The starting design is a 65-residue minibinder that lays four strands and adjoining loops against a mostly β-stranded surface of its target, the chromophore lyase CpcS/CpeS from Calothrix.

Target sequence: MNIEEFFQMSSGKWFAHRTSNDLPNNKSQEAKSEIIIEQLSKDNPEVVKLNHNLETSTSSDLFAIKVNWNDTTKLNQKNVGSSILVLVPNHDNPNEGKLLRQLSNDDKISLGNYKLGADESLTLDIEAGNITSEERIWFASENLRMRVSTVKQANGLSTTAFTTEIRMGVAAKANS

Starting design: MKTYRLEKVVKRGDVVLHIFVDEDNKAVLSLFSFKRNRIKVIKMKEPYDLDKSLEKIDEYVKEVQ

In silico complex, binder last:
């Protein structure tokens, strides 16, 4: 599976269950979310604006996605958001490259790298101020998506999260 | 293409187990060690059985020590 096929398979609506552990205090938390992942065209205005922030914006090859989430952990609180992720492949290997990420309602743009490994897992590395994050994403099956993430602060505090995502709205079998 | 439900989440120490059950009543177990940053996925062959699934988290805890 290449990077393009990975994003095609990622598209859709997902139910996510997240378990996180804070270090060094070893505190555990759980969260539930509904996630919508959509591919965006490279001509999308939000994508164009994000891509303009690359100093090496000579490449026309890129992949872009929009992620919308609704955290449903607390029924009496609305916790929704979105982000745009732009991946700019390396010329010699499209399974590796640069990434840009922007959260909704945040004018800051985070920079990082992506790599799709031979094991078909996608690794994202992002730096934003005093925070670094690493995320690894893969499919246990077409309708089961797995995610491990670690966010580290400069002061040594970190959070590791394990998230499992099940695809929503899937027909149980094809009858045609 | 199988559909899944999240049946149960179980924690034992630094290990978490997510039990998914498909439409055929077969379990997929996702086991993650926070300490080792290590995952194991097990597709069970027999019909879903909670006790059998819990044996897998106990085995995994020993494996990732």
């Amino acid at each position: 599976m290449n990077i393009e096929e990975f994003f095609q398979m990622s598209s859709g609506k997902w139910f996510a269950h997240r378990t996180s552990n804070d270090l060094p205090n070893n505190k555990s938390q759980e969260a539930k979310s509904e996630i919508i992942i959509e591919q965006l065209s490279k001509d999308n205005p939000e994508v164009v604006k994000l891509n303009h922030n690359l100093e090496t914006s000579t490449s026309s090859d890129l992949f872009a996605i929009k992620v919308n989430w609704n955290d449903t952990t607390k029924l009496n609180q609305k916790n929704v958001g979105s982000s745009i992720l732009v991946l700019v492949p390396n010329h010699d290997n499209p399974n590796e490259g640069k990434l840009l990420r922007q959260l909704s309602n945040d004018d800051k743009i985070s920079l990082g790298n992506y790599k799709l490994g031979a094991d078909e897992s996608l690794t994202l590395d992002i730096e934003a101020g005093n925070i670094t994050s690493e995320e690894r994403i893969w499919f246990a099956s077409e309708n089961l998506r797995m995610r491990v993430s670690t966010v580290k602060q400069a002061n040594g505090l970190s959070t590791t999260a394990f998230t499992t995502e099940i695809r929503m709205g899937v027909a149980a079998k094809a009858n045609s | 293409m199988k559909t899944y439900r999240l049946e149960k989440v179980v924690k034992r120490g630094d290990v978490v187990l997510h039990i998914f059950v498909d439409e055929d009543n077969k379990a997929v177990l996702s086991l993650f060690s926070f300490k080792r940053n290590r995952i194991k996925v097990i597709k069970m062959k027999e019909p879903y059985d909670l006790d059998k699934s819990l044996e897998k988290i106990d085995e995994y805890v020993k494996e990732v020590q």

In the middle of the interface, binder V16, H18, S30, F32 and I39 surround target F162. Binder F34 reaches from a loop to the target strand carrying T19, while the binder's N-terminus lies by target N143 and V170. All structures and effects on binding here are computed, with none measured in the lab. Each round makes one or more swaps in the working design, the best so far, and is compared with it.

Round 1. What does L6F/E23R/F34Y do? Binder L6 rests on target H17, binder E23 has no lasting contact, and binder F34 lies against target T19, S20, N21, T160 and A161.

Result: The variant is expected to be a weaker binder and is dropped. F6 adds target F15, R23 stays unengaged, and Y34 hydrogen-bonds to the backbone of target T19 but leaves A161. This round alone cannot divide the blame.

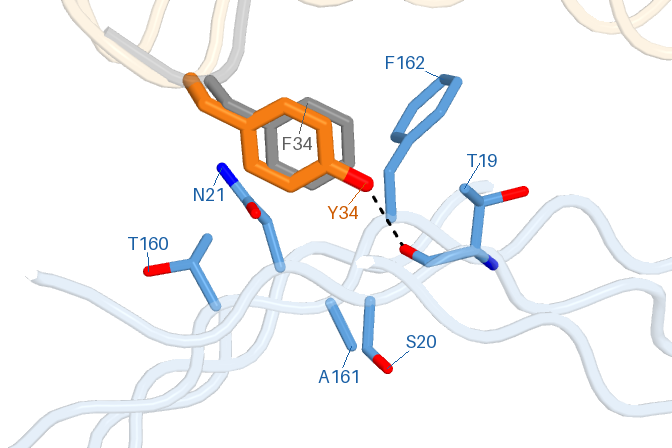
F34Y beside target T19, N21 and T160, with the old side chain gray, the new one orange and target residues blue. The close-ups each come from a single predicted structure, whose polar contacts are dashed; the discussion ignores those that don't recur across predictions.

Round 2. What happens with F34T, which puts a small polar side chain where the ring spans target T19 to N21, T160 and A161?

Result: A far weaker binder is expected, and it cannot be placed reliably on the target. Threonine probably covers too little of the surface that phenylalanine fits.

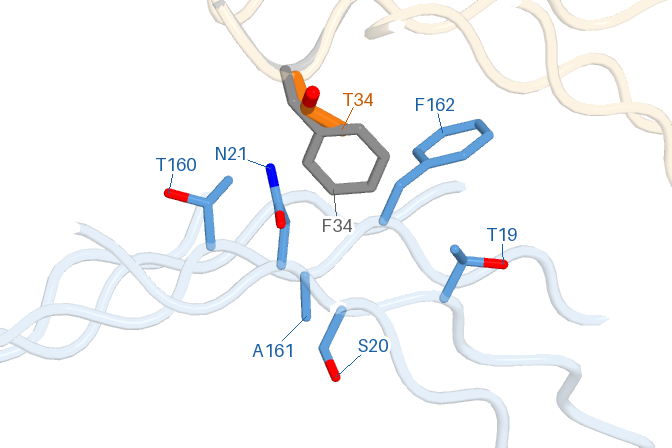
F34T laid onto the earlier design's pose, near target T19, N21 and T160.

Round 3. Binder H18 touches target H17, F162 and T164, and hydrogen-bonds to T164. How does H18W fare?

Result: This should be a much weaker binder, by prediction. W18 meets target M146 and F162 without the hydrogen bond, and binder S30 and I39 lose touch with target F162. The larger ring seems to cost a polar interaction and unsettle its neighbours.

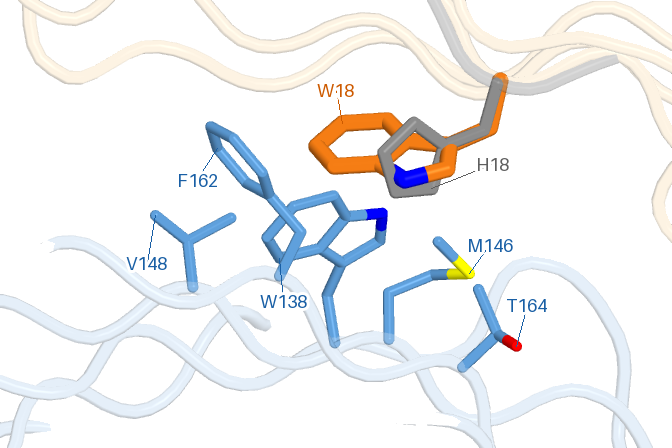
H18W among target M146, F162 and T164, with the old binder laid onto the new pose.

Round 4. What about F34Y alone, adding a hydroxyl to the ring beside target T19 and T160?

Result: It is expected to bind far more weakly. Y34 keeps the old partners and gains hydrogen bonds to target T19, while binder H18 parts from target H17. The contacts do not readily explain so large a loss, though stripping water from a hydroxyl can cost more than its new bonds repay. The swap may also account for round 1.

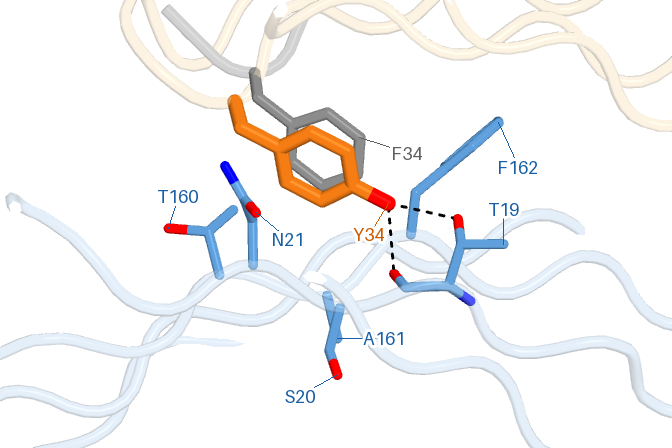
F34Y with target T19, S20, N21, T160 and A161.

Round 5. Binder Y4 hydrogen-bonds to target S141 and leans on N143 and L144. What follows from Y4E?

Result: The expectation is a weaker binder. E4 trades those partners for target I166, and binder V28 loses target L144. A charged carboxylate is probably a poor substitute for a ring beside these nonpolar side chains.

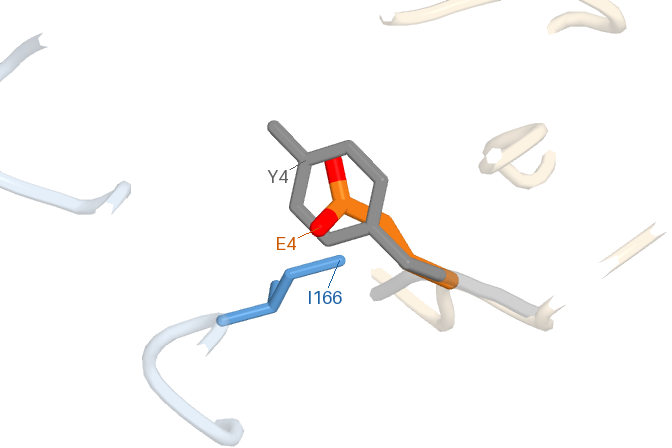
Y4E near target I166, with the old binder laid onto the new pose.

Round 6. Binder M1 lies against target N143 and V170. What if M1G removes its side chain?

Result: The variant is expected to be a stronger binder, so M1G joins the working design. G1 gives up those contacts and makes a backbone hydrogen bond to target E142. Without methionine, the terminus may settle more easily against this target loop.

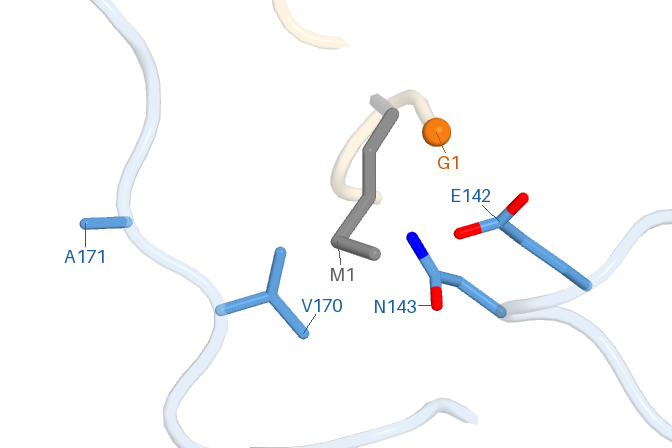
M1G beside target E142, N143 and V170.

Round 7. How does T3L/R5W/F32V compare? Binder T3 touches target V170, binder R5 grazes target I166, and binder F32 covers target V148, T160 and F162.

Result: Predicted binding is far weaker, and no dependable bound arrangement emerges. Losing the F32 ring from a largely hydrophobic patch is a plausible cause, but the other swaps may contribute.

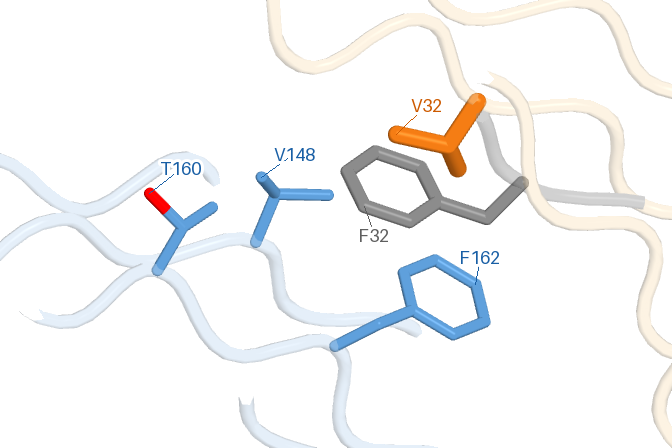
F32V with target V148, T160 and F162.

Round 8. Y4F removes the hydroxyl that bonds to target S141 and keeps the ring that meets N143 and L144. What is the effect?

Result: Expected binding is about the same, and Y4 stays. F4 still rests on target N143 and L144, suggesting that the ring matters more than the hydrogen bond.

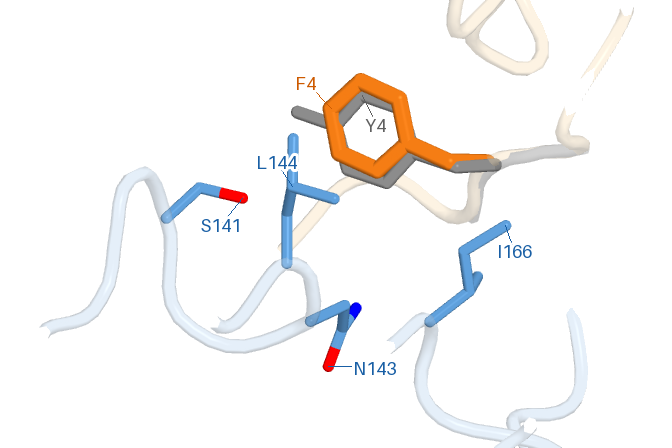
Y4F beside target S141, N143 and L144.

Round 9. Binder H18 bonds to target T164, binder F34 sits by target T19 and T160, and binder N37 just brushes target V148 and T160. What comes of H18N/F34Q/N37I?

Result: A much weaker binder is expected, with no trustworthy placement from which to read contacts. Both rings were sensitive to single swaps, so their removal is a likely cause, although no swap is isolated here.

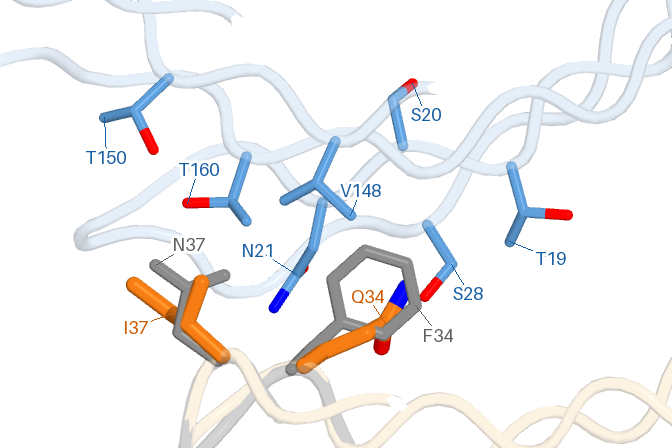
F34Q and N37I near target T19, N21, V148 and T160.

Round 10. Binder G1 bonds through its backbone to target E142. What does G1D do there?

Result: Binding is predicted to be essentially unchanged, and G1 is kept. D1 puts a negative charge near target E142, and binder K11 loses a salt bridge that the working design makes with target E30. Since this is tolerated, the gain in round 6 may owe more to removing methionine than to glycine itself.

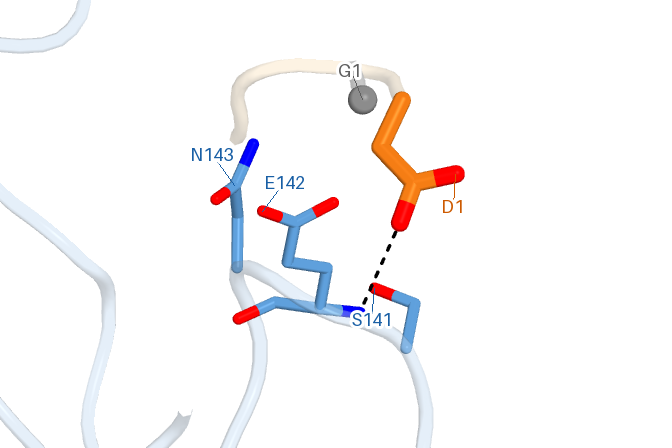
G1D with target S141, E142 and N143.

Round 11. Binder S30 sits against target M146 and F162. How does the larger side chain of S30H fare?

Result: The variant is expected to be a far weaker binder. H30 keeps both partners and adds target L144, while binder H18 gains a hydrogen bond to target T19. The contacts give no clear reason, but a bulky polar ring may be hard to bury between the sheets.

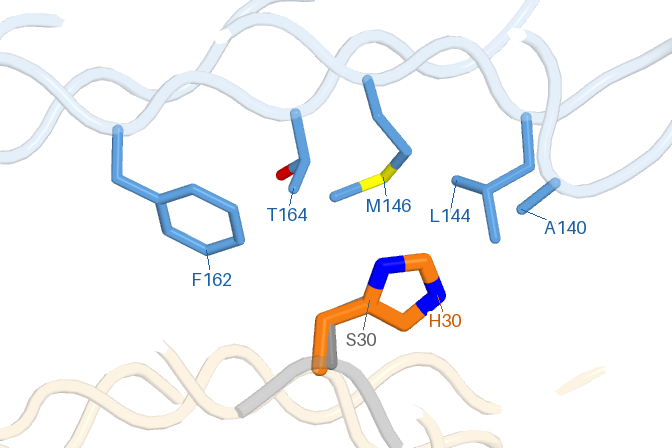
S30H among target L144, M146 and F162.

Round 12. What about Y4Q, which puts a neutral amide where tyrosine meets target S141, N143 and L144?

Result: Much weaker binding is expected. Q4 touches target I166 instead, and binder H18 packs less closely with target T164. With glutamate and glutamine both unfavourable and phenylalanine tolerated, the missing ring is a likelier explanation than charge.

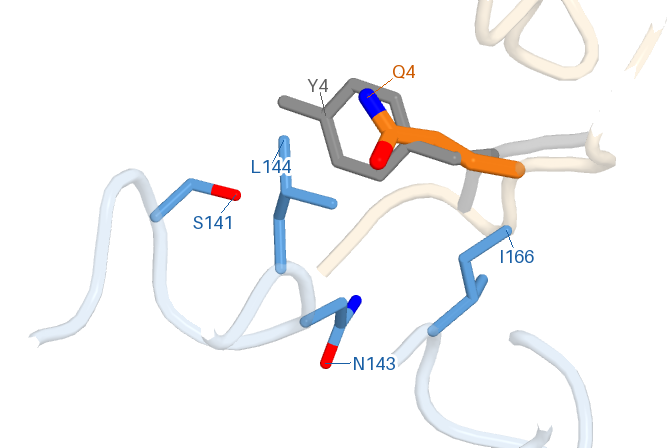
Y4Q beside target S141, N143, L144 and I166.

Round 13. Binder F20 contacts target L144, T164 and I166. What happens when F20L replaces its ring with a branched chain?

Result: A stronger binder is expected, and F20L is carried forward with M1G. L20 keeps the same partners, while binder L6 reaches target F15 and binder H18 hydrogen-bonds to target T19. Leucine may preserve the hydrophobic contact while letting the sheets fit together better.

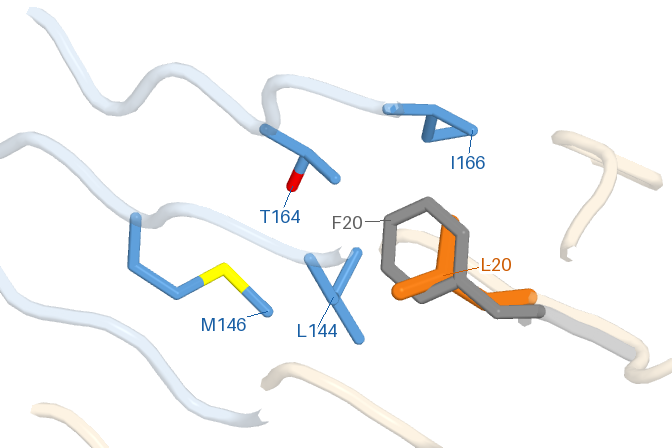
F20L with target L144, T164 and I166.

Round 14. How does F32Y affect the ring lying over target V148, T160 and F162?

Result: The variant is expected to bind about as well, so F32 remains. Y32 covers the same residues. This site apparently accommodates a hydroxyl, unlike binder position 34.

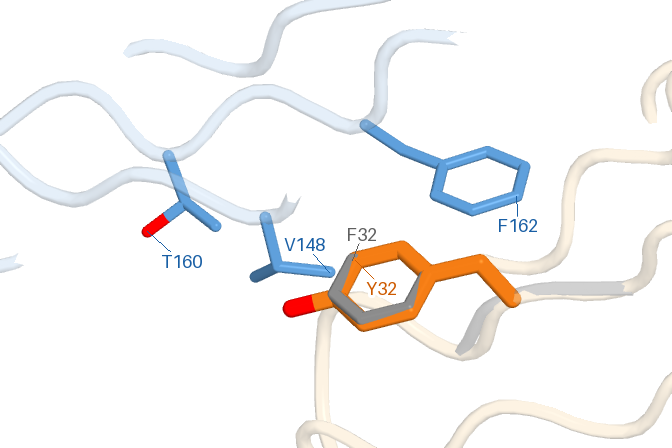
F32Y over target V148, T160 and F162.

Round 15. Binder T3 rests on target V170. What if T3S trims away its methyl group?

Result: No real change in binding is predicted, and T3 stays. S3 still reaches target V170, so the methyl probably contributes little.

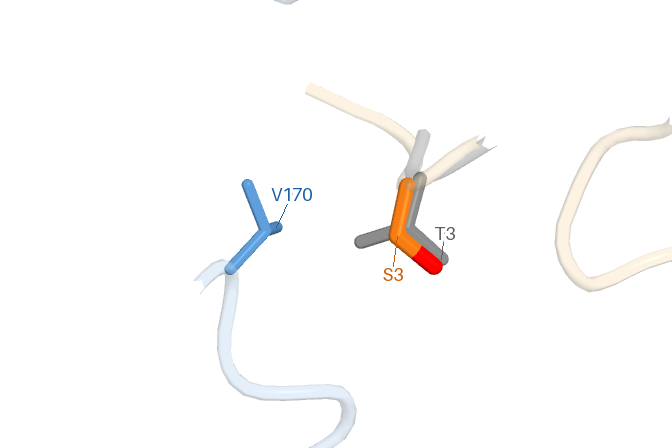
T3S next to target V170.

Round 16. Binder V9 lies against target H17. What does V9H bring?

Result: This is expected to be a far weaker binder. H9 touches target H17 and E30, and the salt bridge from binder K11 to target E30 disappears. That bridge was also lost in round 10 at no evident cost, so a poor fit of the larger, more polar side chain may matter more.

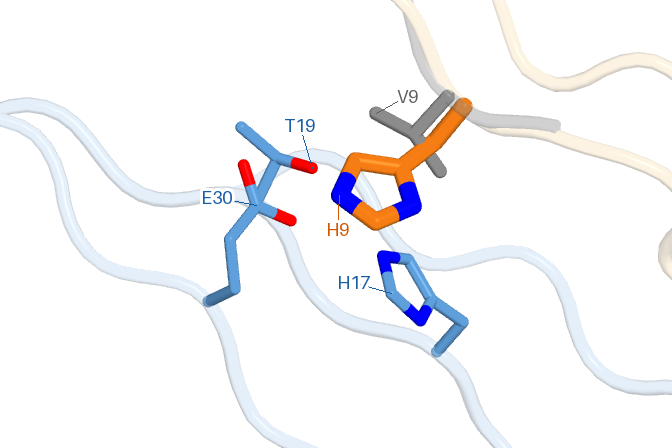
V9H near target H17, T19 and E30.

Round 17. What is the effect of V28I/S30G/I39T? Binder V28 now only skims target L144, binder S30 meets target M146 and F162, and binder I39 rests on target W138 and F162.

Result: The variant is expected to be a stronger binder, and all three swaps enter the working design. I28 sits against target L144, G30 makes only glancing contact, and T39 hydrogen-bonds to target R136 while keeping W138. Binder V41 also reaches target W138. Fuller packing, less crowding and the new polar bond could each help, but their shares cannot be separated.

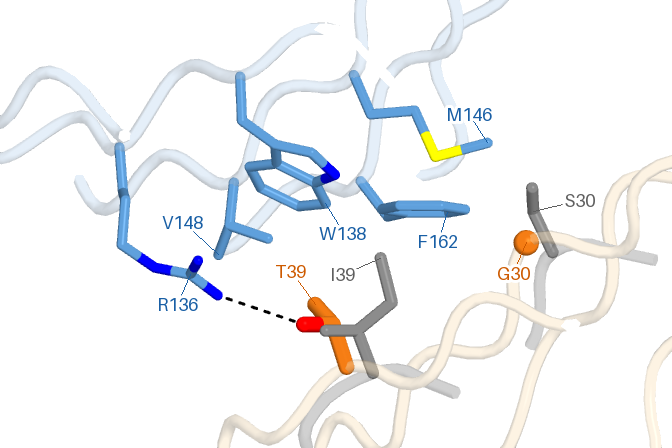
I39T and S30G with target R136, W138, M146 and F162.

Round 18. Binder K43 hydrogen-bonds to the backbone of target A140. How does K43R compare?

Result: Expected binding stays much the same, and K43 is retained. R43 makes the same bond, so either long, basic donor seems to serve.

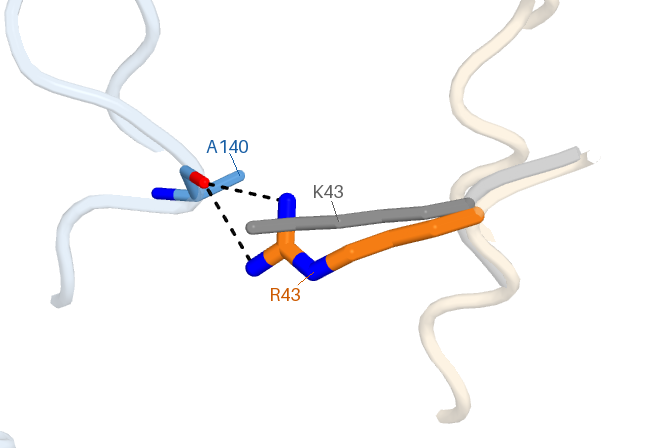
K43R beside target A140.

The best design of the series carries M1G/F20L/V28I/S30G/I39T. It is expected to be a far stronger binder than the start, and its interface is predicted with confidence.

Final design: GKTYRLEKVVKRGDVVLHILVDEDNKAILGLFSFKRNRTKVIKMKEPYDLDKSLEKIDEYVKEVQ

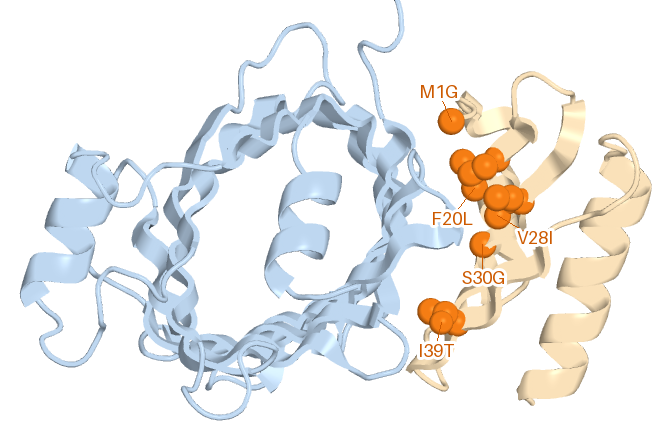
The whole final complex, with the target pale blue, the binder pale orange and side chains that differ from the start as orange spheres.

What, then, does this target want from a binder? The predictions favor a set of well-fitted rings: tyrosine or phenylalanine at binder position 4 against target N143 and L144, either of these at 32 over target V148 and F162, and phenylalanine at 34 between target T19 and T160. At the centre they favor histidine at binder position 18, hydrogen-bonded to target T19 and T164.

Around these rings, modest side chains do best: binder V9 on target H17, and binder L20 against target L144 and I166. Binder I28, G30 and T39 are favored as a set, offering a nonpolar contact to target L144, room over M146 and a hydrogen-bond partner for R136. Glycine or aspartate is preferred to methionine at the binder's N-terminus, and its positions 3 and 43 accept the conservative swaps tried.

The predictions argue against tryptophan at binder position 18, histidine at 9 or 30, a polar chain without a ring at 4, and threonine or even tyrosine at 34. Several of these add contacts yet weaken predicted binding, so a side chain is better judged by how its size and polarity suit the site than by how much it touches.